A phenylalanine, the only one in the target, sits on a strand at the binding site among tyrosines and aliphatic side chains. The target is a lipoyl-binding domain-containing protein from Flammeovirga, or possibly one domain of it, and the design is a 63-residue minibinder. Every structure and outcome here is a computed view of the interface, with nothing measured at the bench.

Target sequence: MLNISVNDKVYSILKDKQSVVIDNKNYNIEYKETHPNVFNVNHEGQRYDIEILTADTSYKNVTLKINGKKVNLEAKSKLDQLLDQLGMNTKKGSQENLIKAPMPGKVLELLCKEGDQIEENENLIILEAMKMENILKAPMSGIIKKIDTAEGNSVDKGHVLIEIEKME

Starting binder: SDDPNARLLFFAFEFFVEIIGPKETGKNVRIIDIEETDDPNVAIATVEDEDGDTYEVTATIVN

Modelled complex:
């Protein structure tokens, strides 16, 4: 069961293959592709027409038209989120490369030690977030300057986990 | 009473799970969390694939 809050109202969502329950009402959704990239959905006497207006080749950026209203969908992997966070932090002029928790979670495993020489894309830490393992990788070659967490620790979004000293 | 923004965002996420995600990944995907934001036209879902990889999917209603 998933709960979604919109404008201070909470909706309960339970999904089965072609069934969704909102606010304890059974909500059967069937998708019918009427033309390429055009879908029709009928539910409780209401018709929803869904069209894929644009999509990039990776389908990470999609624009839908749902009953005449446009909805943008942007999908970011865990790596994409980390890269965005690092880019923003790097612009502040920091000479230290920091690995921060991209989401709340628990540290499952540290794959490096202080003083280790590491290479770009080397696995550094495994974080359990949203009931799944998320591997954080080195954004550059360098030396592990400091590890600001430990295995078993719970961490909040933005918590500094690892500091890397750039090699000359 | 129904909230038209919530229904729209919900359909967008459901469409992602049933149609878009499988095309992108070649795998089944599922929603594991949905968070509203300060903007009532924007919601964020966390989606997980069969290999345990997660995606943050942001749905934005364009007025």
């Amino acid at each position: 069961m998933l709960n979604i809050s919109v404008n201070d109202k909470v909706y309960s969502i339970l999904k089965d293959k072609q069934s969704v329950v909102i606010d304890n009402k059974n909500y059967n959704i069937e998708y019918k592709e009427t033309h390429p990239n055009v879908f029709n959905v009928n539910h409780e006497g209401q018709r929803y027409d869904i069209e894929i207006l644009t999509a990039d080749t990776s389908y990470k950026n999609v624009t839908l038209k749902i009953n005449g209203k446009k909805v943008n969908l942007e999908a970011k992997s865990k790596l994409d989120q980390l890269l965005d966070q690092l880019g923003m932090n790097t612009k502040k002029g920091s000479q230290e490369n920091l690995i921060k928790a991209p989401m709340p979670g628990k540290v499952l495993e540290l794959l490096c030690k202080e003083g280790d020489q590491i290479e770009e894309n080397e696995n550094l830490i495994i974080l359990e977030a949203m009931k799944m393992e998320n591997i954080l990788k080195a954004p550059m070659s360098g030396i592990i300057k400091k590890i600001d967490t430990a295995e078993g620790n719970s961490v909040d979004k933005g918590h500094v986990l690892i500091e890397i000293e750039k090699m000359e | 009473s129904d909230d038209p923004n919530a229904r729209l965002l919900f359909f967008a996420f459901e469409f992602f799970v049933e149609i878009i995600g499988p095309k992108e990944t070649g795998k089944n995907v599922r929603i594991i969390d949905i968070e509203e934001t300060d903007d009532p036209n924007v919601a964020i879902a966390t989606v997980e694939d069969e290999d345990g990889d997660t995606y943050e999917v942001t749905a934005t209603i364009v007025n």

The binder lays its helix across the surface around that phenylalanine, Phe39, and pairs its third strand with the target's backbone from Lys70 to Lys76. Each mutant carries substitutions in the binder and is made from, and compared with, the template: the best design so far.

Claim: E18R + G52W is predicted to bind better than the starting template. Agree or disagree?

Prediction: Disagree; it is about equal. Glu18 on the binder's helix forms a salt bridge with target Lys15 and rests against target Tyr31. Arginine reverses the charge and keeps only the tyrosine, and the pose shifts. Position 52, on the third strand, has no lasting contact as glycine or tryptophan. The salt bridge appears dispensable.

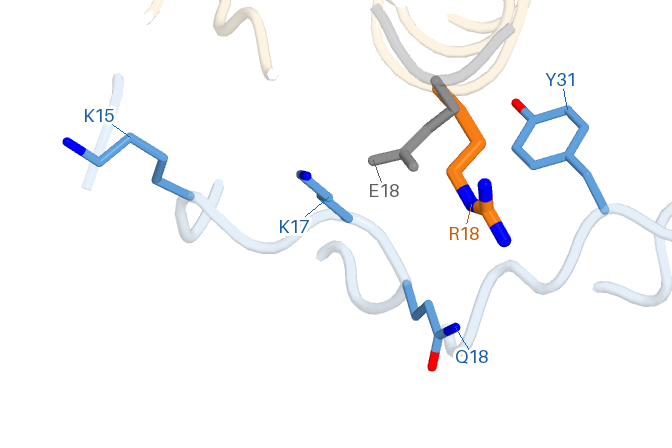
E18R near target Lys15 and Tyr31, with the old side chain gray, the new one orange and target residues blue. Dashes in these pictures mark polar contacts in a single prediction; the text follows the consensus of the predictions, so the two can differ.

Would L8F + F11M be expected to tighten or loosen the grip on the target?

Prediction: Tighten it. On the helix, Phe8 keeps the leucine's contacts with target Ile66 and Lys69 but gives up Val71. Phe11 lies against target Ile29 and Tyr48, whereas Met11 reaches Val41, His43 and Tyr48. A flexible methionine may fit this patch better than a rigid ring, though the credit belongs to the pair. This mutant becomes the template.

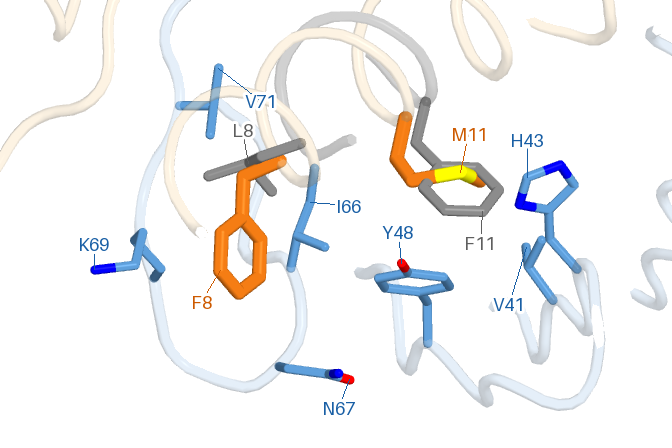
F11M and L8F with target Val41, His43, Tyr48, Ile66, Lys69 and Val71.

Does F8M + E56G make a better binder in the model?

Prediction: No, it is much the same. In a shifted pose, Met8 holds target Ile66 and Lys69 and recovers Val71, so a ring seems optional here. Gly56 loses the glutamate's contact with target Gln81 but retains the third strand's backbone hydrogen bond to target Lys76, which needs no side chain.

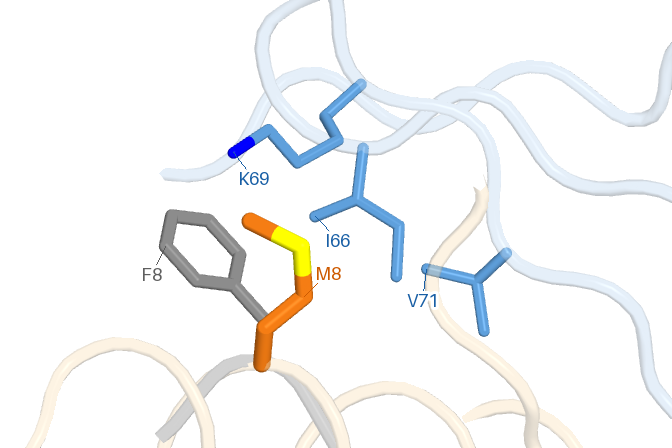
F8M beside target Ile66, Lys69 and Val71, with the old binder overlaid on the new pose.

Claim: A6F + Y55Q is modelled as a better binder than the template. Agree or disagree?

Prediction: Disagree; the two are about level. Helix position 6 has no consistent partner as alanine or phenylalanine. On the third strand, Tyr55 touches target Lys76 and Ser77, and glutamine keeps only Lys76. The pose moves, and new contacts such as binder Phe15 with target Tyr31 may offset the loss.

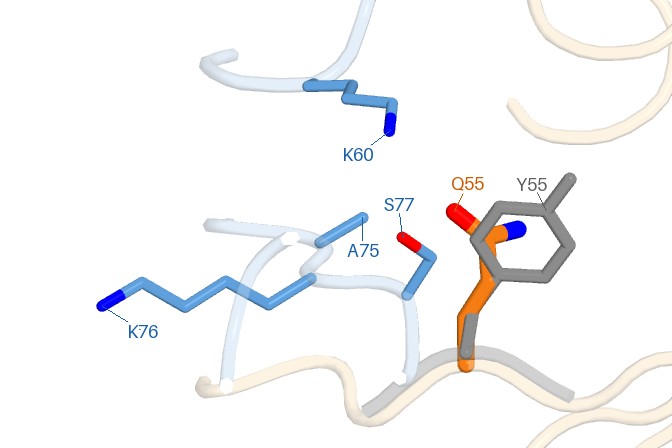
Y55Q near target Ala75, Lys76 and Ser77.

Would F15Y + T60E tighten or loosen the computed grip?

Prediction: Loosen it, and by a lot. Phe15 on the helix nestles among target Phe39, Ile50, Ile52 and Leu64. Tyrosine keeps these and adds Tyr31, but brings a hydroxyl into oily surroundings, where shedding water is probably costly. Glu60 preserves the backbone bond to target Asn72, although glutamate suits a strand less well than threonine. Binder Lys23 also leaves target Tyr59. The hydroxyl is a plausible culprit, but neither substitution is tested alone.

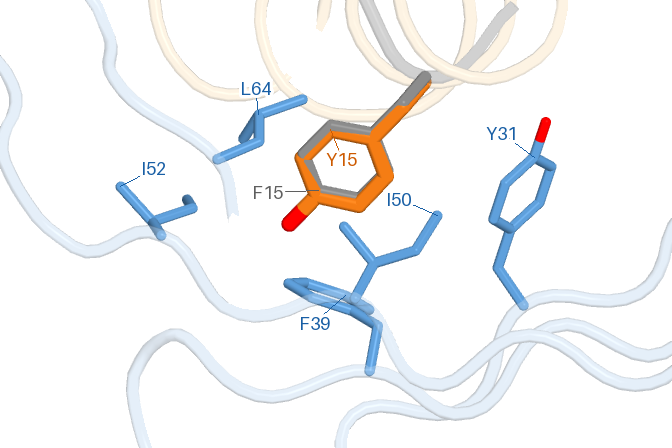
F15Y among target Tyr31, Phe39, Ile50, Ile52 and Leu64.

Does N5S + E36W improve predicted binding?

Prediction: No, it makes little difference. Asn5 on the helix only grazes target Lys69, and serine finds no regular partner. Glu36, in a loop, touches target Val6, a contact that tryptophan drops without replacing. Both positions seem peripheral.

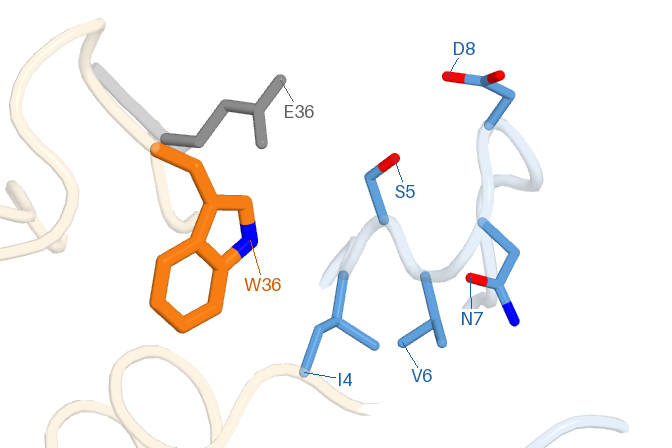
E36W near target Val6, Asn7 and Asp8.

Claim: I32V + I34V is expected to bind better than the template. Agree or disagree?

Prediction: Disagree; it is roughly even. Neither isoleucine, on the binder's first strand, holds the target steadily. Val32 just brushes target Val20, and Val34 stays free. Valine is similarly branched and suited to strands, so little changes chemically.

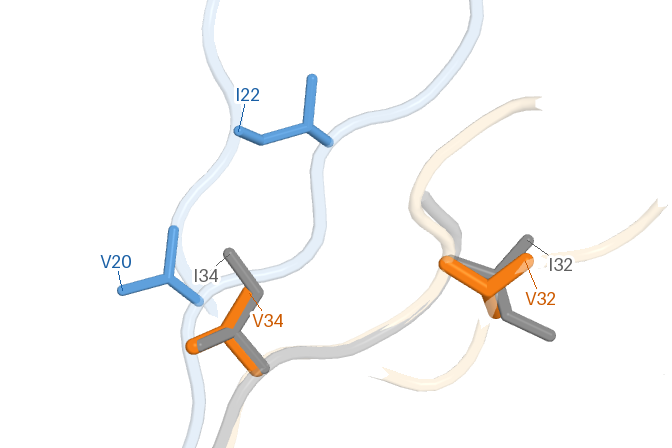
I34V and I32V with target Val20 and Ile22, the old binder overlaid on the new pose.

Would E18A + E36K be predicted to tighten or loosen the grip?

Prediction: Neither, most likely. Ala18 still meets target Tyr31, as the glutamate does. Lys36 trades the loop's contact with target Val6 for a glancing one with Asn7. Neither position appears to need a negative charge.

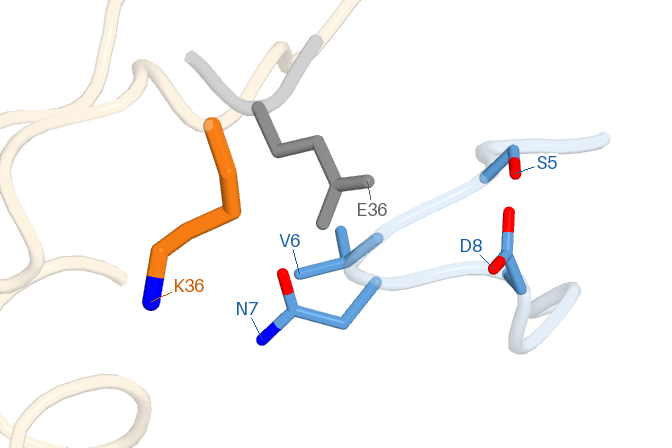
E36K near target Val6, Asn7 and Asp8.

Does I32L + V57A give a better binder by computation?

Prediction: No, a worse one. Leu32 only skims target Leu2. On the third strand, Ala57 still touches target Ala75, but it is smaller than valine and less inclined to form a strand. Binder Phe16 loses target Ala75 and binder Ile20 loses target Val62, while a new salt bridge from binder Lys23 to target Glu33 does not rescue the mutant. Looser packing between helix and strand could be responsible, though the leucine may contribute.

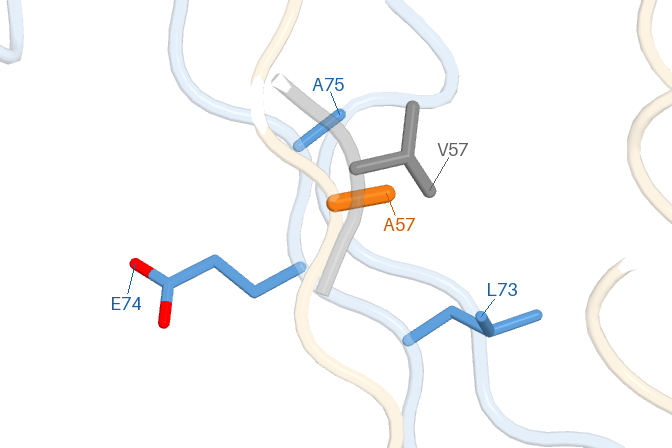
V57A beside target Leu73, Glu74 and Ala75.

Claim: M11L + V62L is predicted to outdo the template. Agree or disagree?

Prediction: Disagree; it is about equal. Leu11 keeps target His43 and Tyr48 and exchanges Val41 for Ile50. Near the binder's end, Leu62 maintains the backbone bond and packing with target Lys70 and adds Asn72. Both positions seem to accept a similar aliphatic side chain.

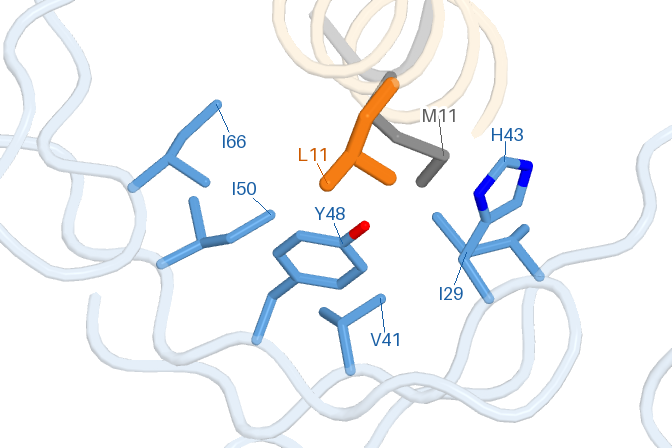
M11L among target Val41, His43, Tyr48 and Ile50.

Would A6N + I31A tighten or loosen the modelled grip?

Prediction: Probably neither. The pose shifts, but position 6 on the helix and position 31 on the first strand have no persistent target contact before or after. Added polarity and lost bulk likely matter little there.

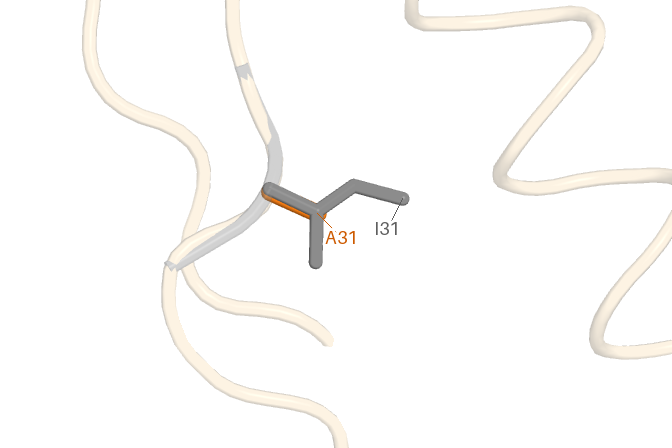
I31A, with the old binder overlaid on the new pose and no target residue close enough to draw.

Does E24L + I32V make a better binder in the model?

Prediction: Yes, it does. Glu24 on the helix lies against target Ser58 and Tyr59. Leucine moves to Tyr59 and Lys60, where a nonpolar side chain can cover the ring and the lysine's hydrocarbon stem. The pose shifts, bringing binder Glu14 and Phe15 to target Tyr31. Val32 has no steady partner and appeared earlier in a neutral mutant, so Leu24 is the likelier cause. Both substitutions enter the template.

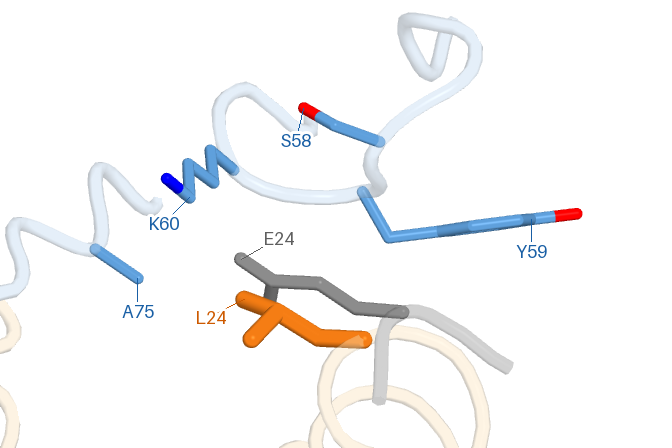
E24L beside target Ser58, Tyr59 and Lys60.

Claim: S1V + F10L is expected to bind better than the template. Agree or disagree?

Prediction: Disagree; it binds worse. The binder's first residue stays clear of the target as serine or valine. Phe10 on the helix leans on target His43, and leucine loses that contact. The missing ring may explain the decline, although S1V cannot be excluded.

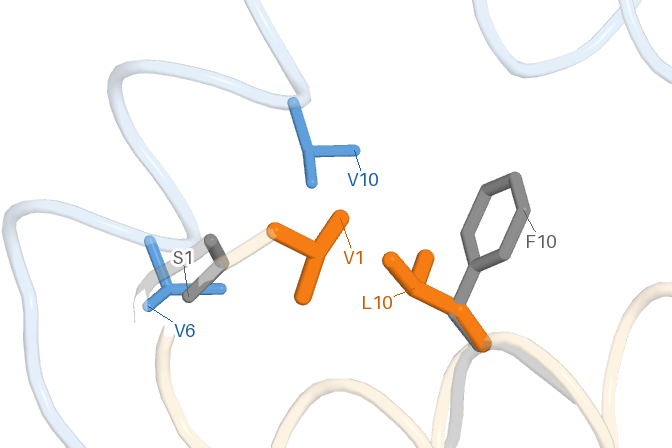
F10L and S1V with target Val6 and Val10, the old binder overlaid on the new pose.

Would E14R + E56R tighten or loosen the computed grip?

Prediction: Tighten it. Glu14 on the helix touches target Ile29 and has a backbone hydrogen bond with target Tyr31. In a shifted pose, Arg14 gives up that bond, lies along target Tyr27, Ile29 and His43, and hydrogen-bonds to His43. Its long stem and polar tip seem suited to this mixed surface. Arg56 simply keeps the glutamate's contacts with target Lys76 and Gln81. The contacts point to Arg14, but the change in charge at either position could help. This mutant is the new template.

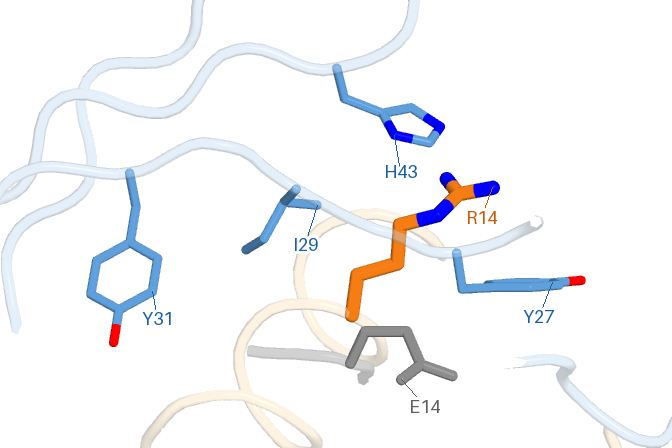
E14R with target Tyr27, Ile29, Tyr31 and His43.

Does E18P + I19V improve predicted binding?

Prediction: No, it is about the same. Pro18 keeps target Ile29 and adds Tyr31, and Val19 retains the isoleucine's hold on target Tyr31 and Phe39. Binder Phe16 slips off target Leu73 and Ala75. Proline usually strains a helix, yet no net penalty shows here.

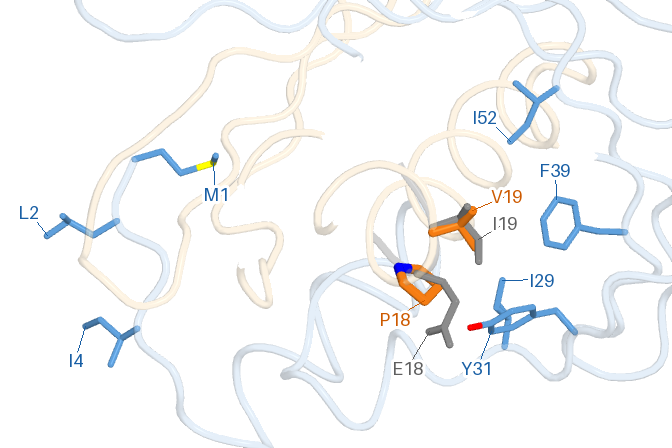
I19V and E18P near target Ile29, Tyr31 and Phe39.

Claim: F10V + V17F is modelled as a better binder than the template. Agree or disagree?

Prediction: Disagree; it binds worse. Neither helix position has a steady target contact before or after in this comparison, so direct contacts do not explain the result. The pose shifts, with binder Met11 losing target Ile50 and Ile66 and binder Phe16 losing target Ala75, despite some gains elsewhere. Both mutants lacking Phe10 fare worse, hinting that it supports the helix's placement, though each has a second substitution.

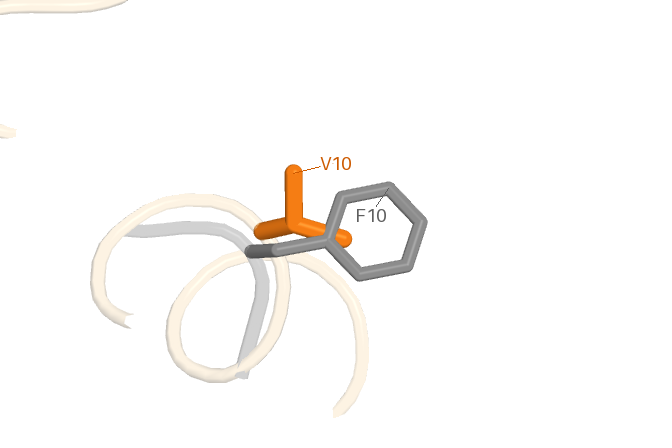
F10V, with the old binder overlaid on the new pose and no target residue close enough to draw.

The best design overall carries L8F + F11M + E14R + E24L + I32V + E56R. It is predicted to bind far better than the start, with a confidently modelled interface.

Final binder: SDDPNARFLFMAFRFFVEIIGPKLTGKNVRIVDIEETDDPNVAIATVEDEDGDTYRVTATIVN

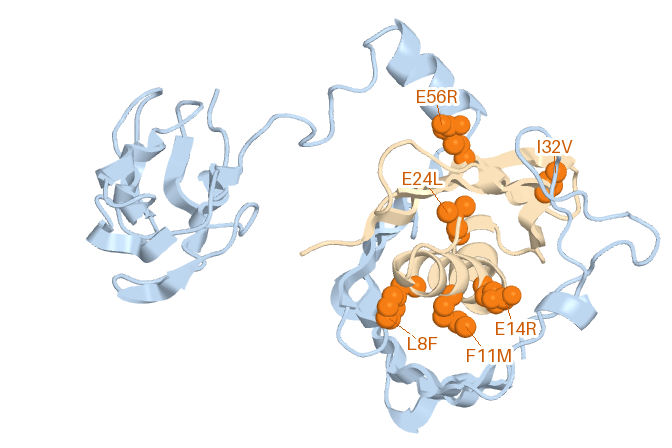
The final complex, with the target pale blue, the binder pale orange and side chains that differ from the start as orange spheres.

The predictions favor a helix with a nonpolar face, centered on binder Phe15 against target Phe39, Ile50, Ile52 and Leu64. Around it, they favor phenylalanine or methionine at binder position 8 for target Ile66 and Lys69, methionine or leucine at 11 for target His43 and Tyr48, and isoleucine or valine at 19 for target Tyr31 and Phe39. Binder Phe16 and Ile20 extend this face. At its margins, the favored design has arginine at 14 toward target His43 and leucine at 24 against target Tyr59.

The other anchor is backbone pairing from binder positions 56, 58, 60 and 62 to target Lys76, Glu74, Asn72 and Lys70, with binder Val57 packed against target Ala75. Binder positions 6, 18 and 36 appear tolerant. The changes to avoid, each inferred from paired substitutions, are a hydroxyl at binder position 15, loss of the ring at 10, and weaker strand formers at 57 or 60.